Nanobody mutations at the surface of an integron-associated protein

How does a binder grip a surface where oily and aromatic side chains alternate with acidic ones? It has to cover the nonpolar parts without stranding a charge away from water or a partner. The target posing this problem is an integron-associated effector binding protein domain-containing protein from Bacillota, possibly just one domain of it. Every structure and binding effect described here is a computational prediction, not a measurement.

Target sequence: MYKTIPGGKYAVFTHTGSLKSLPLTYQYIWGTWSLTTQEKLDGREDFELYDERFLGFYHPDSQTDIYIPVQ

Starting nanobody: QLQLVESGGGLVQAGGSLRLSCTASGRVLMLGWFRQGPGKEREFVASIVMLDGTTYYADSVKGRFTISRDNAKNTLYLQMNSLKSEDTAVYYCAKLMYIRRSGRFYPTEINAVWGKGTRVTVSS

In silico complex, binder last:
């Protein structure tokens, strides 16, 4: 299934390392950043973006971006 | 900058087969094929995750087209069998991104890089 992504503004957070530790990055986003940011969240869906920087689930140098929609 | 070079297009009779190739000048996570027929918008055909071989197909080509890759050569292939007149189009290779949303993975054309295209004509 192919998806298009709605345009607009996103806060972007890069997770480095194993995806086993990805929940720690989400804990920062929702436990700290969202409570202290000046950005206003909107109703668009968040997502993770994988490109050539992704090197596998466990790879310590792998990078994955988390896109949080903001106004 | 990433370069994508397609080849393998041509004229073929309905029911026939063609194999398209696309070579990338560097490492990519996902490559795919799109096509644009006369008077139509560009549409998704198929994509593959280069790292693990996971594939995605448009419903219109499932069972007739097979996408594959050779990671050592950074090369993407599309085997097109049982060709129909509606498969006539310019076929474009593209670098795609891969997203995860609501627990599911999808190809997307965000920040896509496009090849110049290769023409496929299916005669009746």
């Amino acid at each position: 299934m192919y998806k298009t992504i709605p345009g607009g503004k996103y806060a972007v957070f890069t997770h480095t390392g194993s995806l086993k530790s990805l929940p720690l990055t989400y804990q920062y986003i929702w436990g700290t950043w969202s409570l202290t940011t000046q950005e206003k969240l909107d109703g668009r869906e968040d997502f993770e973006l994988y490109d050539e920087r992704f090197l596998g689930f466990y790879h310590p140098d792998s990078q994955t971006d988390i896109y949080i929609p903001v106004q | 900058q990433l370069q994508l070079v397609e080849s393998g297009g041509g004229l073929v009779q309905a029911g026939g087969s063609l194999r398209l190739s696309c070579t990338a000048s560097g490492r990519v996570l996902m490559l795919g094929w799109f096509r644009q027929g006369p008077g139509k918008e560009r549409e998704f055909v198929a994509s593959i995750v280069m790292l693990d071989g996971t594939t995605y197909y448009a419903d219109s080509v499932k069972g007739r087209f097979t996408i594959s890759r050779d990671n050592a050569k950074n090369t993407l292939y599309l085997q097109m069998n049982s060709l129909k007149s509606e498969d006539t189009a310019v076929y474009y290779c593209a670098k795609l991104m891969y997203i995860r949303r609501s627990g599911r993975f999808y190809p997307t054309e965000i920040n896509a890089v496009w090849g110049k295209g290769t023409r496929v004509t299916v005669s009746s």

Residues are numbered sequentially along each chain, not by an antibody scheme. Each round mutates the template, meaning the best nanobody so far, and a mutation is kept only if it improves the prediction.

Round 1 tests Phe105Gly, and the binder's predicted hold on the target is about unchanged. The ring's contact with target Tyr50 disappears, but binder Arg100 now leans on that tyrosine while giving up its salt bridge to target Glu48. This rearrangement may compensate for the missing ring.

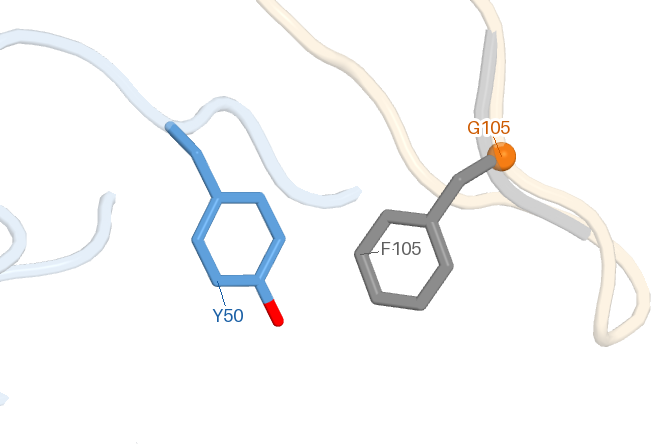
Phe105Gly beside target Tyr50, with the old side chain in gray, the new residue in orange and the target in blue. Dashes in these pictures mark polar contacts in a single prediction; a bond that most other predictions lack is treated as absent in the text.

Following Tyr98Asn in round 2, the target is expected to be bound less well than by the template. Binder Tyr98 rests against target Tyr50, a strand residue, and their backbones hydrogen-bond. The variant has no reliable modelled position on the target. Asparagine offers the same backbone groups, so the loss of nonpolar surface is a plausible cause.

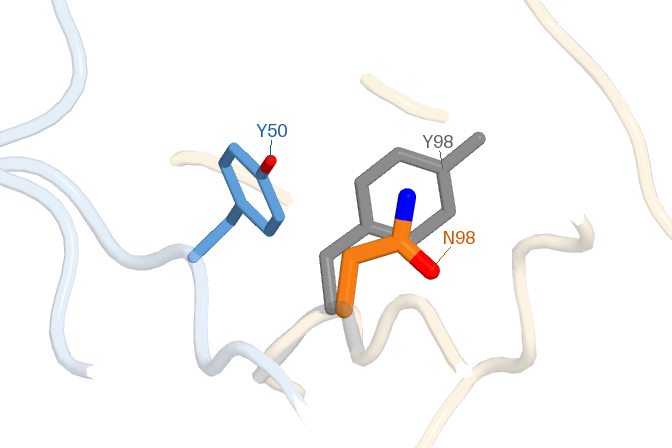
Tyr98Asn with target Tyr50.

With Arg27Val in round 3, predicted binding is reduced. The arginine donates hydrogen bonds to the backbone of target Glu52 and Phe54, both in a loop. Valine's side chain cannot do this, which may be why the model finds no convincing complex.

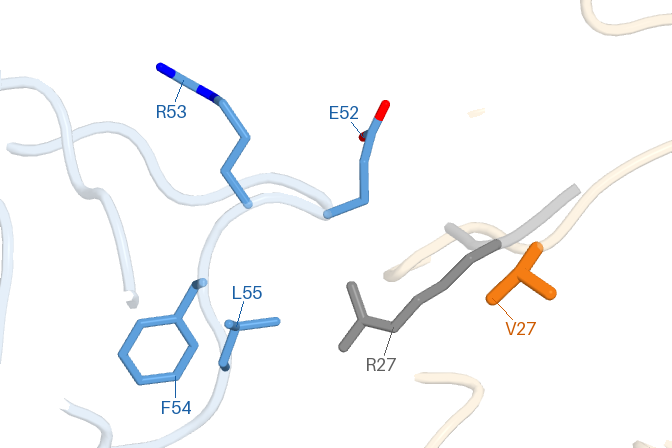
Arg27Val with target Glu52, Arg53, Phe54 and Leu55.

Round 4 brings Leu29Arg, which is predicted to bind about as well as the template. Leucine's packing on target Tyr50, Asp51 and Phe54 gives way to a hydrogen bond with the Phe54 backbone. Binder Arg27 loses its loop hydrogen bonds and binder Leu51 leaves target Phe54, while binder Ile110 meets target Phe47 and Leu49. The gains and losses appear to cancel, and leucine stays.

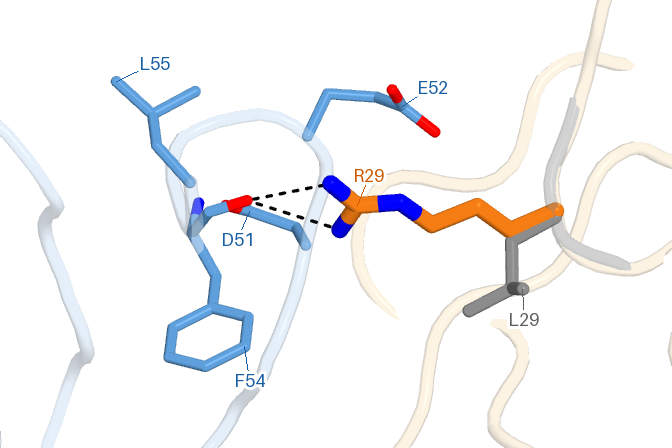
Leu29Arg with target Asp51, Glu52, Phe54 and Leu55, the old binder overlaid on the new pose.

For Thr108Trp in round 5, computed binding strength seems level with the template's. Threonine hydrogen-bonds to the backbone of target Lys3 and touches target Ile5, whereas tryptophan finds no lasting partner. Some packing on target Met1 and Asp51 also goes, but binder Arg101 no longer sits near the like charge of target Lys3, perhaps offsetting the losses.

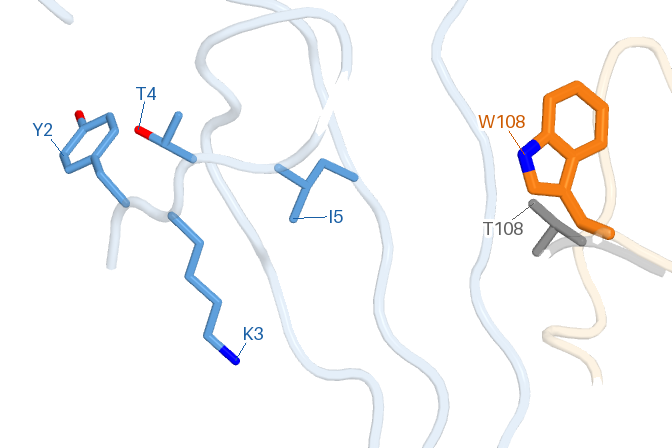
Thr108Trp with target Tyr2, Lys3, Thr4 and Ile5.

Lys95His, in round 6, seems to hurt predicted binding severely. The lysine forms a salt bridge with target Glu52. Histidine is shorter and mostly uncharged at neutral pH, so it probably cannot maintain that pairing, and the variant cannot be placed with confidence.

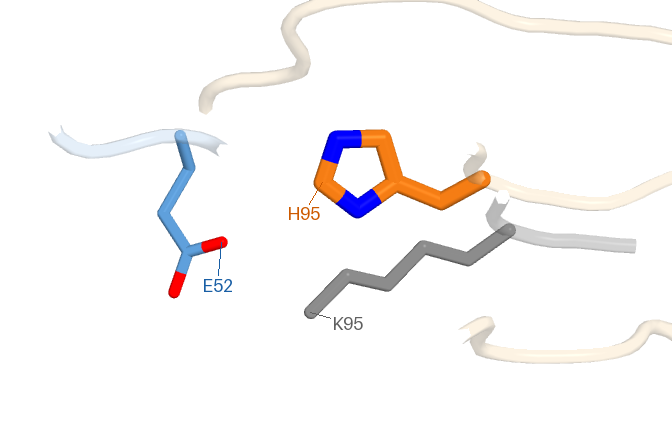
Lys95His with target Glu52.

In the Met97Phe variant of round 7, the binder's modelled hold is weaker. Methionine lies against target Leu49 and Asp51, and its flexible chain can bend to fit. A rigid ring may not suit this space, though there is no dependable structure in which to check.

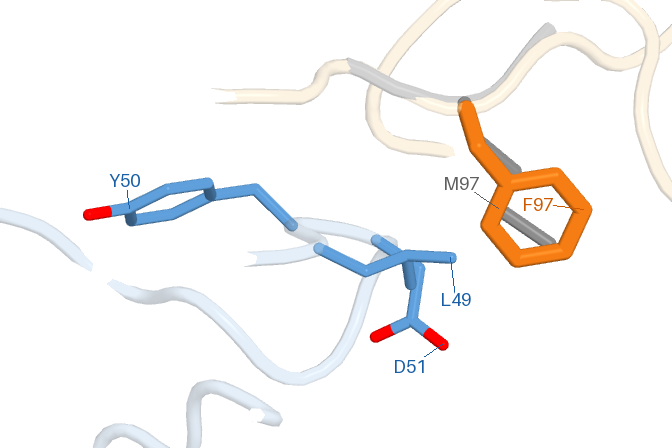
Met97Phe with target Leu49, Tyr50 and Asp51.

After Leu29Val in round 8, the target is predicted to be bound worse than by the template. Valine is still nonpolar, but it is shorter and may fail to reach across target Tyr50, Asp51 and Phe54 as leucine does. How the variant sits is uncertain.

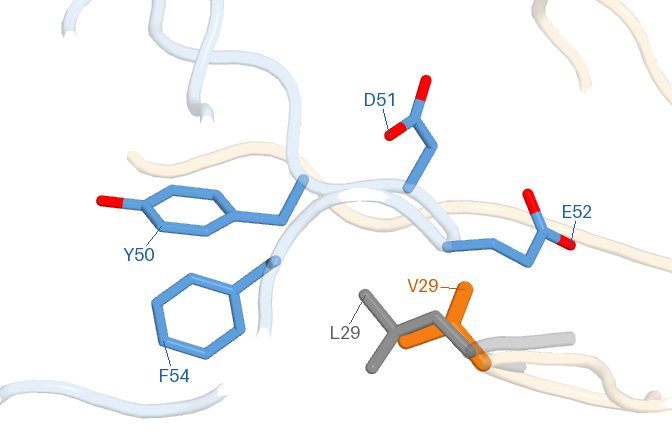
Leu29Val with target Tyr50, Asp51, Glu52 and Phe54.

Following Ile99Tyr in round 9, computed binding is enhanced. Isoleucine touches target Ile5, Phe47 and Leu49. Tyrosine keeps Ile5 and Phe47, trades Leu49 for target Lys3, and hydrogen-bonds to target Glu45. A ring with a polar tip seems well matched to this border between oily and charged surface. Nearby, binder Arg101 leaves target Lys3 and Phe47 and bonds to the backbone of target Asp46, while binder Ser102 releases Glu45. This variant becomes the template.

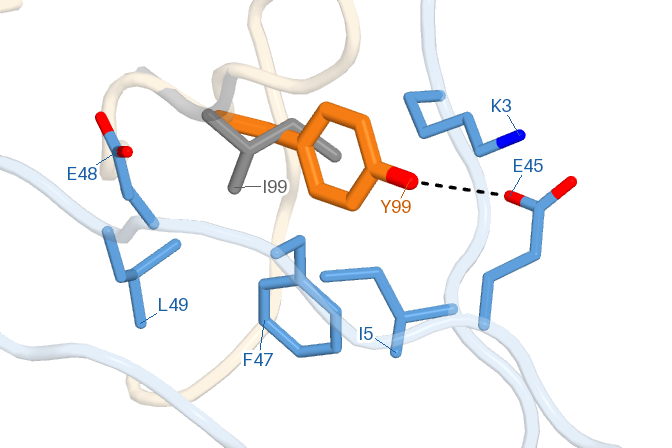
Ile99Tyr with target Lys3, Ile5, Glu45, Phe47, Glu48 and Leu49.

Versus that template, Leu29Tyr in round 10 is predicted to bind worse. Tyrosine touches target Tyr50, Asp51 and Phe54 just as leucine does, so the contacts do not explain the loss.

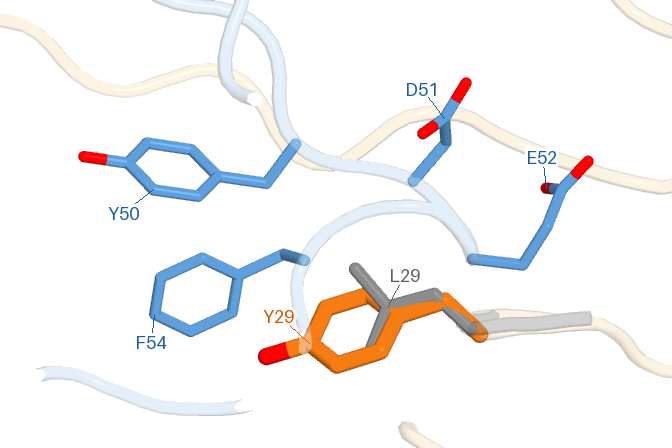
Leu29Tyr with target Tyr50, Asp51, Glu52 and Phe54.

For Met97Tyr in round 11, modelled binding strength is far lower than the template's. No trustworthy complex emerges once the methionine against target Leu49 and Asp51 is replaced. Together with round 7, this suggests that aromatic bulk fits poorly here, and burying a hydroxyl could add to the cost.

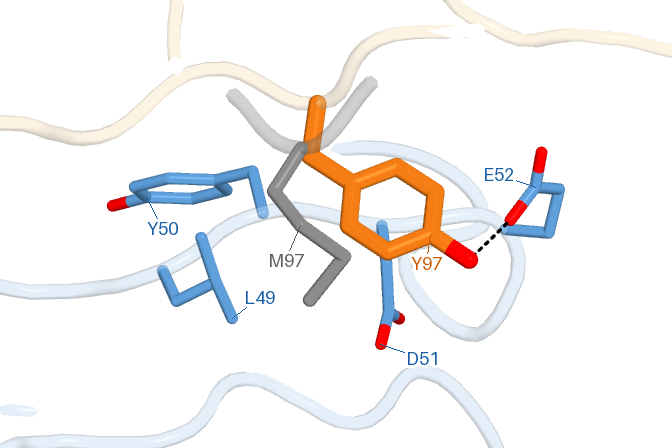
Met97Tyr with target Leu49, Tyr50, Asp51 and Glu52.

Tyr98Leu, in round 12, seems to help predicted binding. In the current template, Tyr98 has its backbone bond to target Tyr50 but no longer packs against it. Leucine does both, and binder Met97 also reaches Tyr50, although binder Arg27 loses some packing on target Glu52. Set beside asparagine, leucine suggests that this position needs a well-fitting nonpolar group, with no need for a ring. The mutation joins Ile99Tyr in the template.

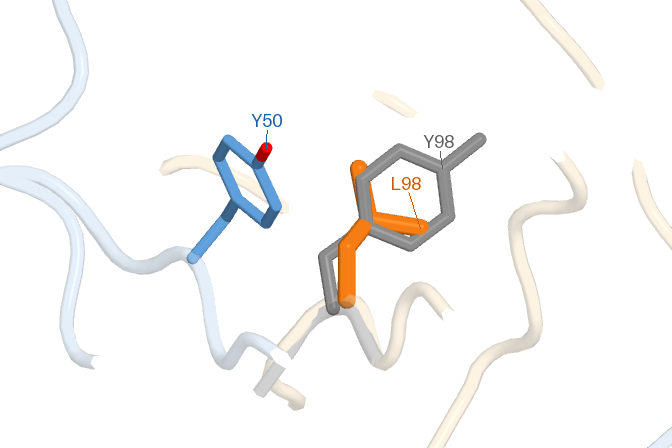
Tyr98Leu with target Tyr50.

In the Pro107Leu variant of round 13, the binder's predicted hold is much weaker. Proline nestles against target Met1 and Tyr2, and its backbone bonds to that of target Lys3. Its ring restricts backbone rotation and may preshape the binder's loop for these contacts. With leucine, no clear binding arrangement is found.

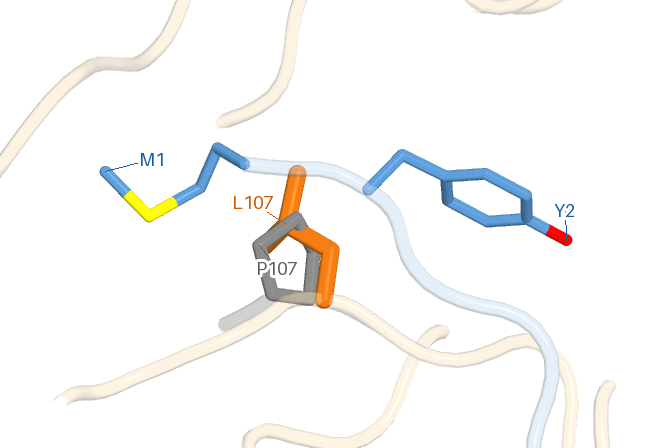
Pro107Leu with target Met1 and Tyr2.

Following Pro107Met in round 14, the target is expected to be bound far worse than by the template. The placement is again unreliable. Methionine could supply nonpolar surface for target Met1 and Tyr2, so proline's particular shape is probably what matters.

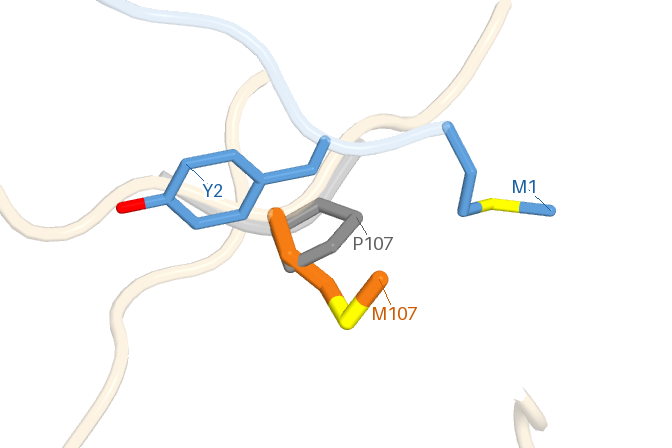
Pro107Met with target Met1 and Tyr2.

With Arg100Glu in round 15, modelled binding is reduced. Arginine pairs with target Glu48 through both a backbone bond and a salt bridge, and lies against it and target Tyr50. The variant docks differently: glutamate touches target Leu49, shifts the backbone bond to Tyr50, and ends up near target Asp51 and Glu52. Repulsion from this acidic stretch is a likely cause.

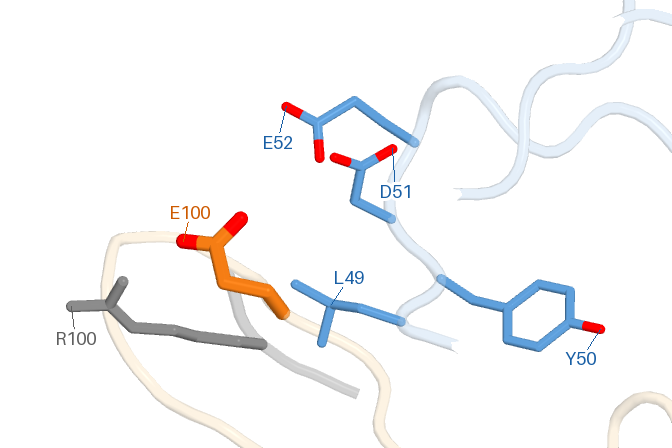
Arg100Glu with target Leu49, Tyr50, Asp51 and Glu52, the old binder overlaid on the new pose.

Versus the template, Glu109Ser in round 16 is predicted to bind better. Both residues pack against target Tyr2 and make the same kinds of hydrogen bond to it, so the contacts leave the gain unexplained. A small neutral side chain may simply cost less to shield from water. Serine is carried forward.

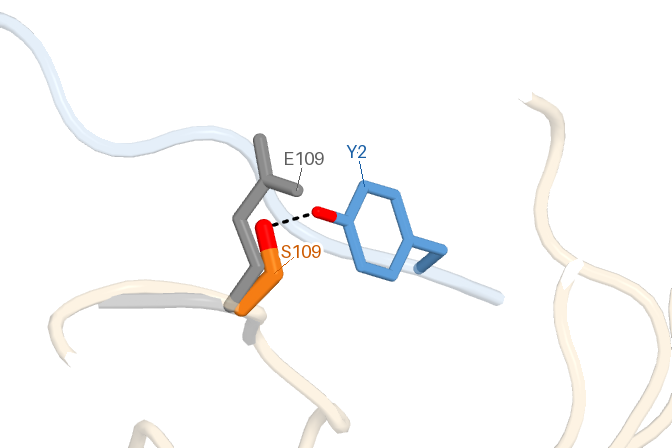
Glu109Ser with target Tyr2.

For Leu29Phe in round 17, computed binding strength seems lower than the template's. The ring keeps target Tyr50 and Asp51, and the residue gains packing and a backbone hydrogen bond with target Glu52. However, both it and binder Leu51 lose target Phe54, while binder Met97 and Thr108 stop packing on target Leu49 and Lys3, respectively. The ring may disturb the surrounding fit.

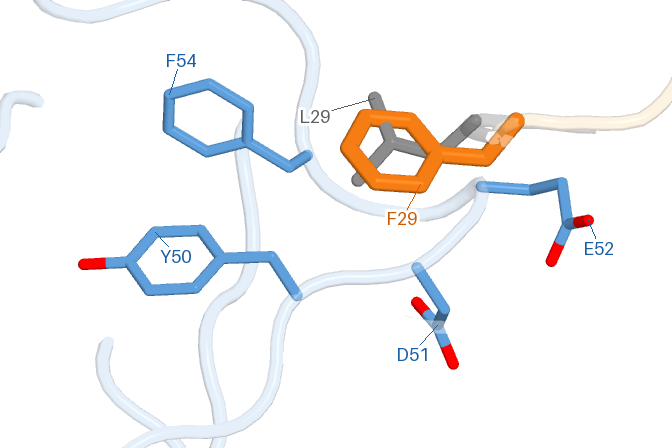
Leu29Phe with target Tyr50, Asp51, Glu52 and Phe54.

The best-ranked variant in the series is Tyr98Leu + Ile99Tyr + Glu109Ser. It has a confidently modelled interface and is predicted to bind far better than the starting nanobody.

Its sequence: QLQLVESGGGLVQAGGSLRLSCTASGRVLMLGWFRQGPGKEREFVASIVMLDGTTYYADSVKGRFTISRDNAKNTLYLQMNSLKSEDTAVYYCAKLMLYRRSGRFYPTSINAVWGKGTRVTVSS

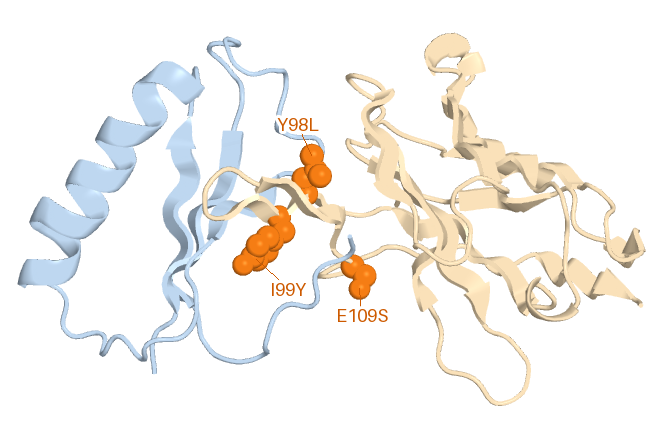
The whole final complex, with the target in pale blue, the binder in pale orange and the side chains that differ from the start as orange spheres.

The predictions favor a binder whose residues 98 and 100 pair backbone to backbone with the target strand at Tyr50 and Glu48. Along this stretch of the binder, they prefer flexible methionine at 97, nonpolar leucine at 98, and tyrosine at 99, which can both pack and hydrogen-bond. Positive charges at binder positions 95, 100 and 101 meet the target's acids, and binder Arg27 holds the backbone of the target loop.

On the flanks, the predictions favor binder Pro107 and a small polar residue, serine, at 109 against the start of the target chain. Leucine suits binder position 29, though arginine does about as well through different contacts, and positions 105 and 108 each tolerate the one drastic change tried. The binder substitutions to avoid are aromatic rings at 29 or 97, valine at 27 or 29, asparagine at 98, loss or reversal of positive charge at 95 or 100, and exchanging the proline at 107 for an open nonpolar chain.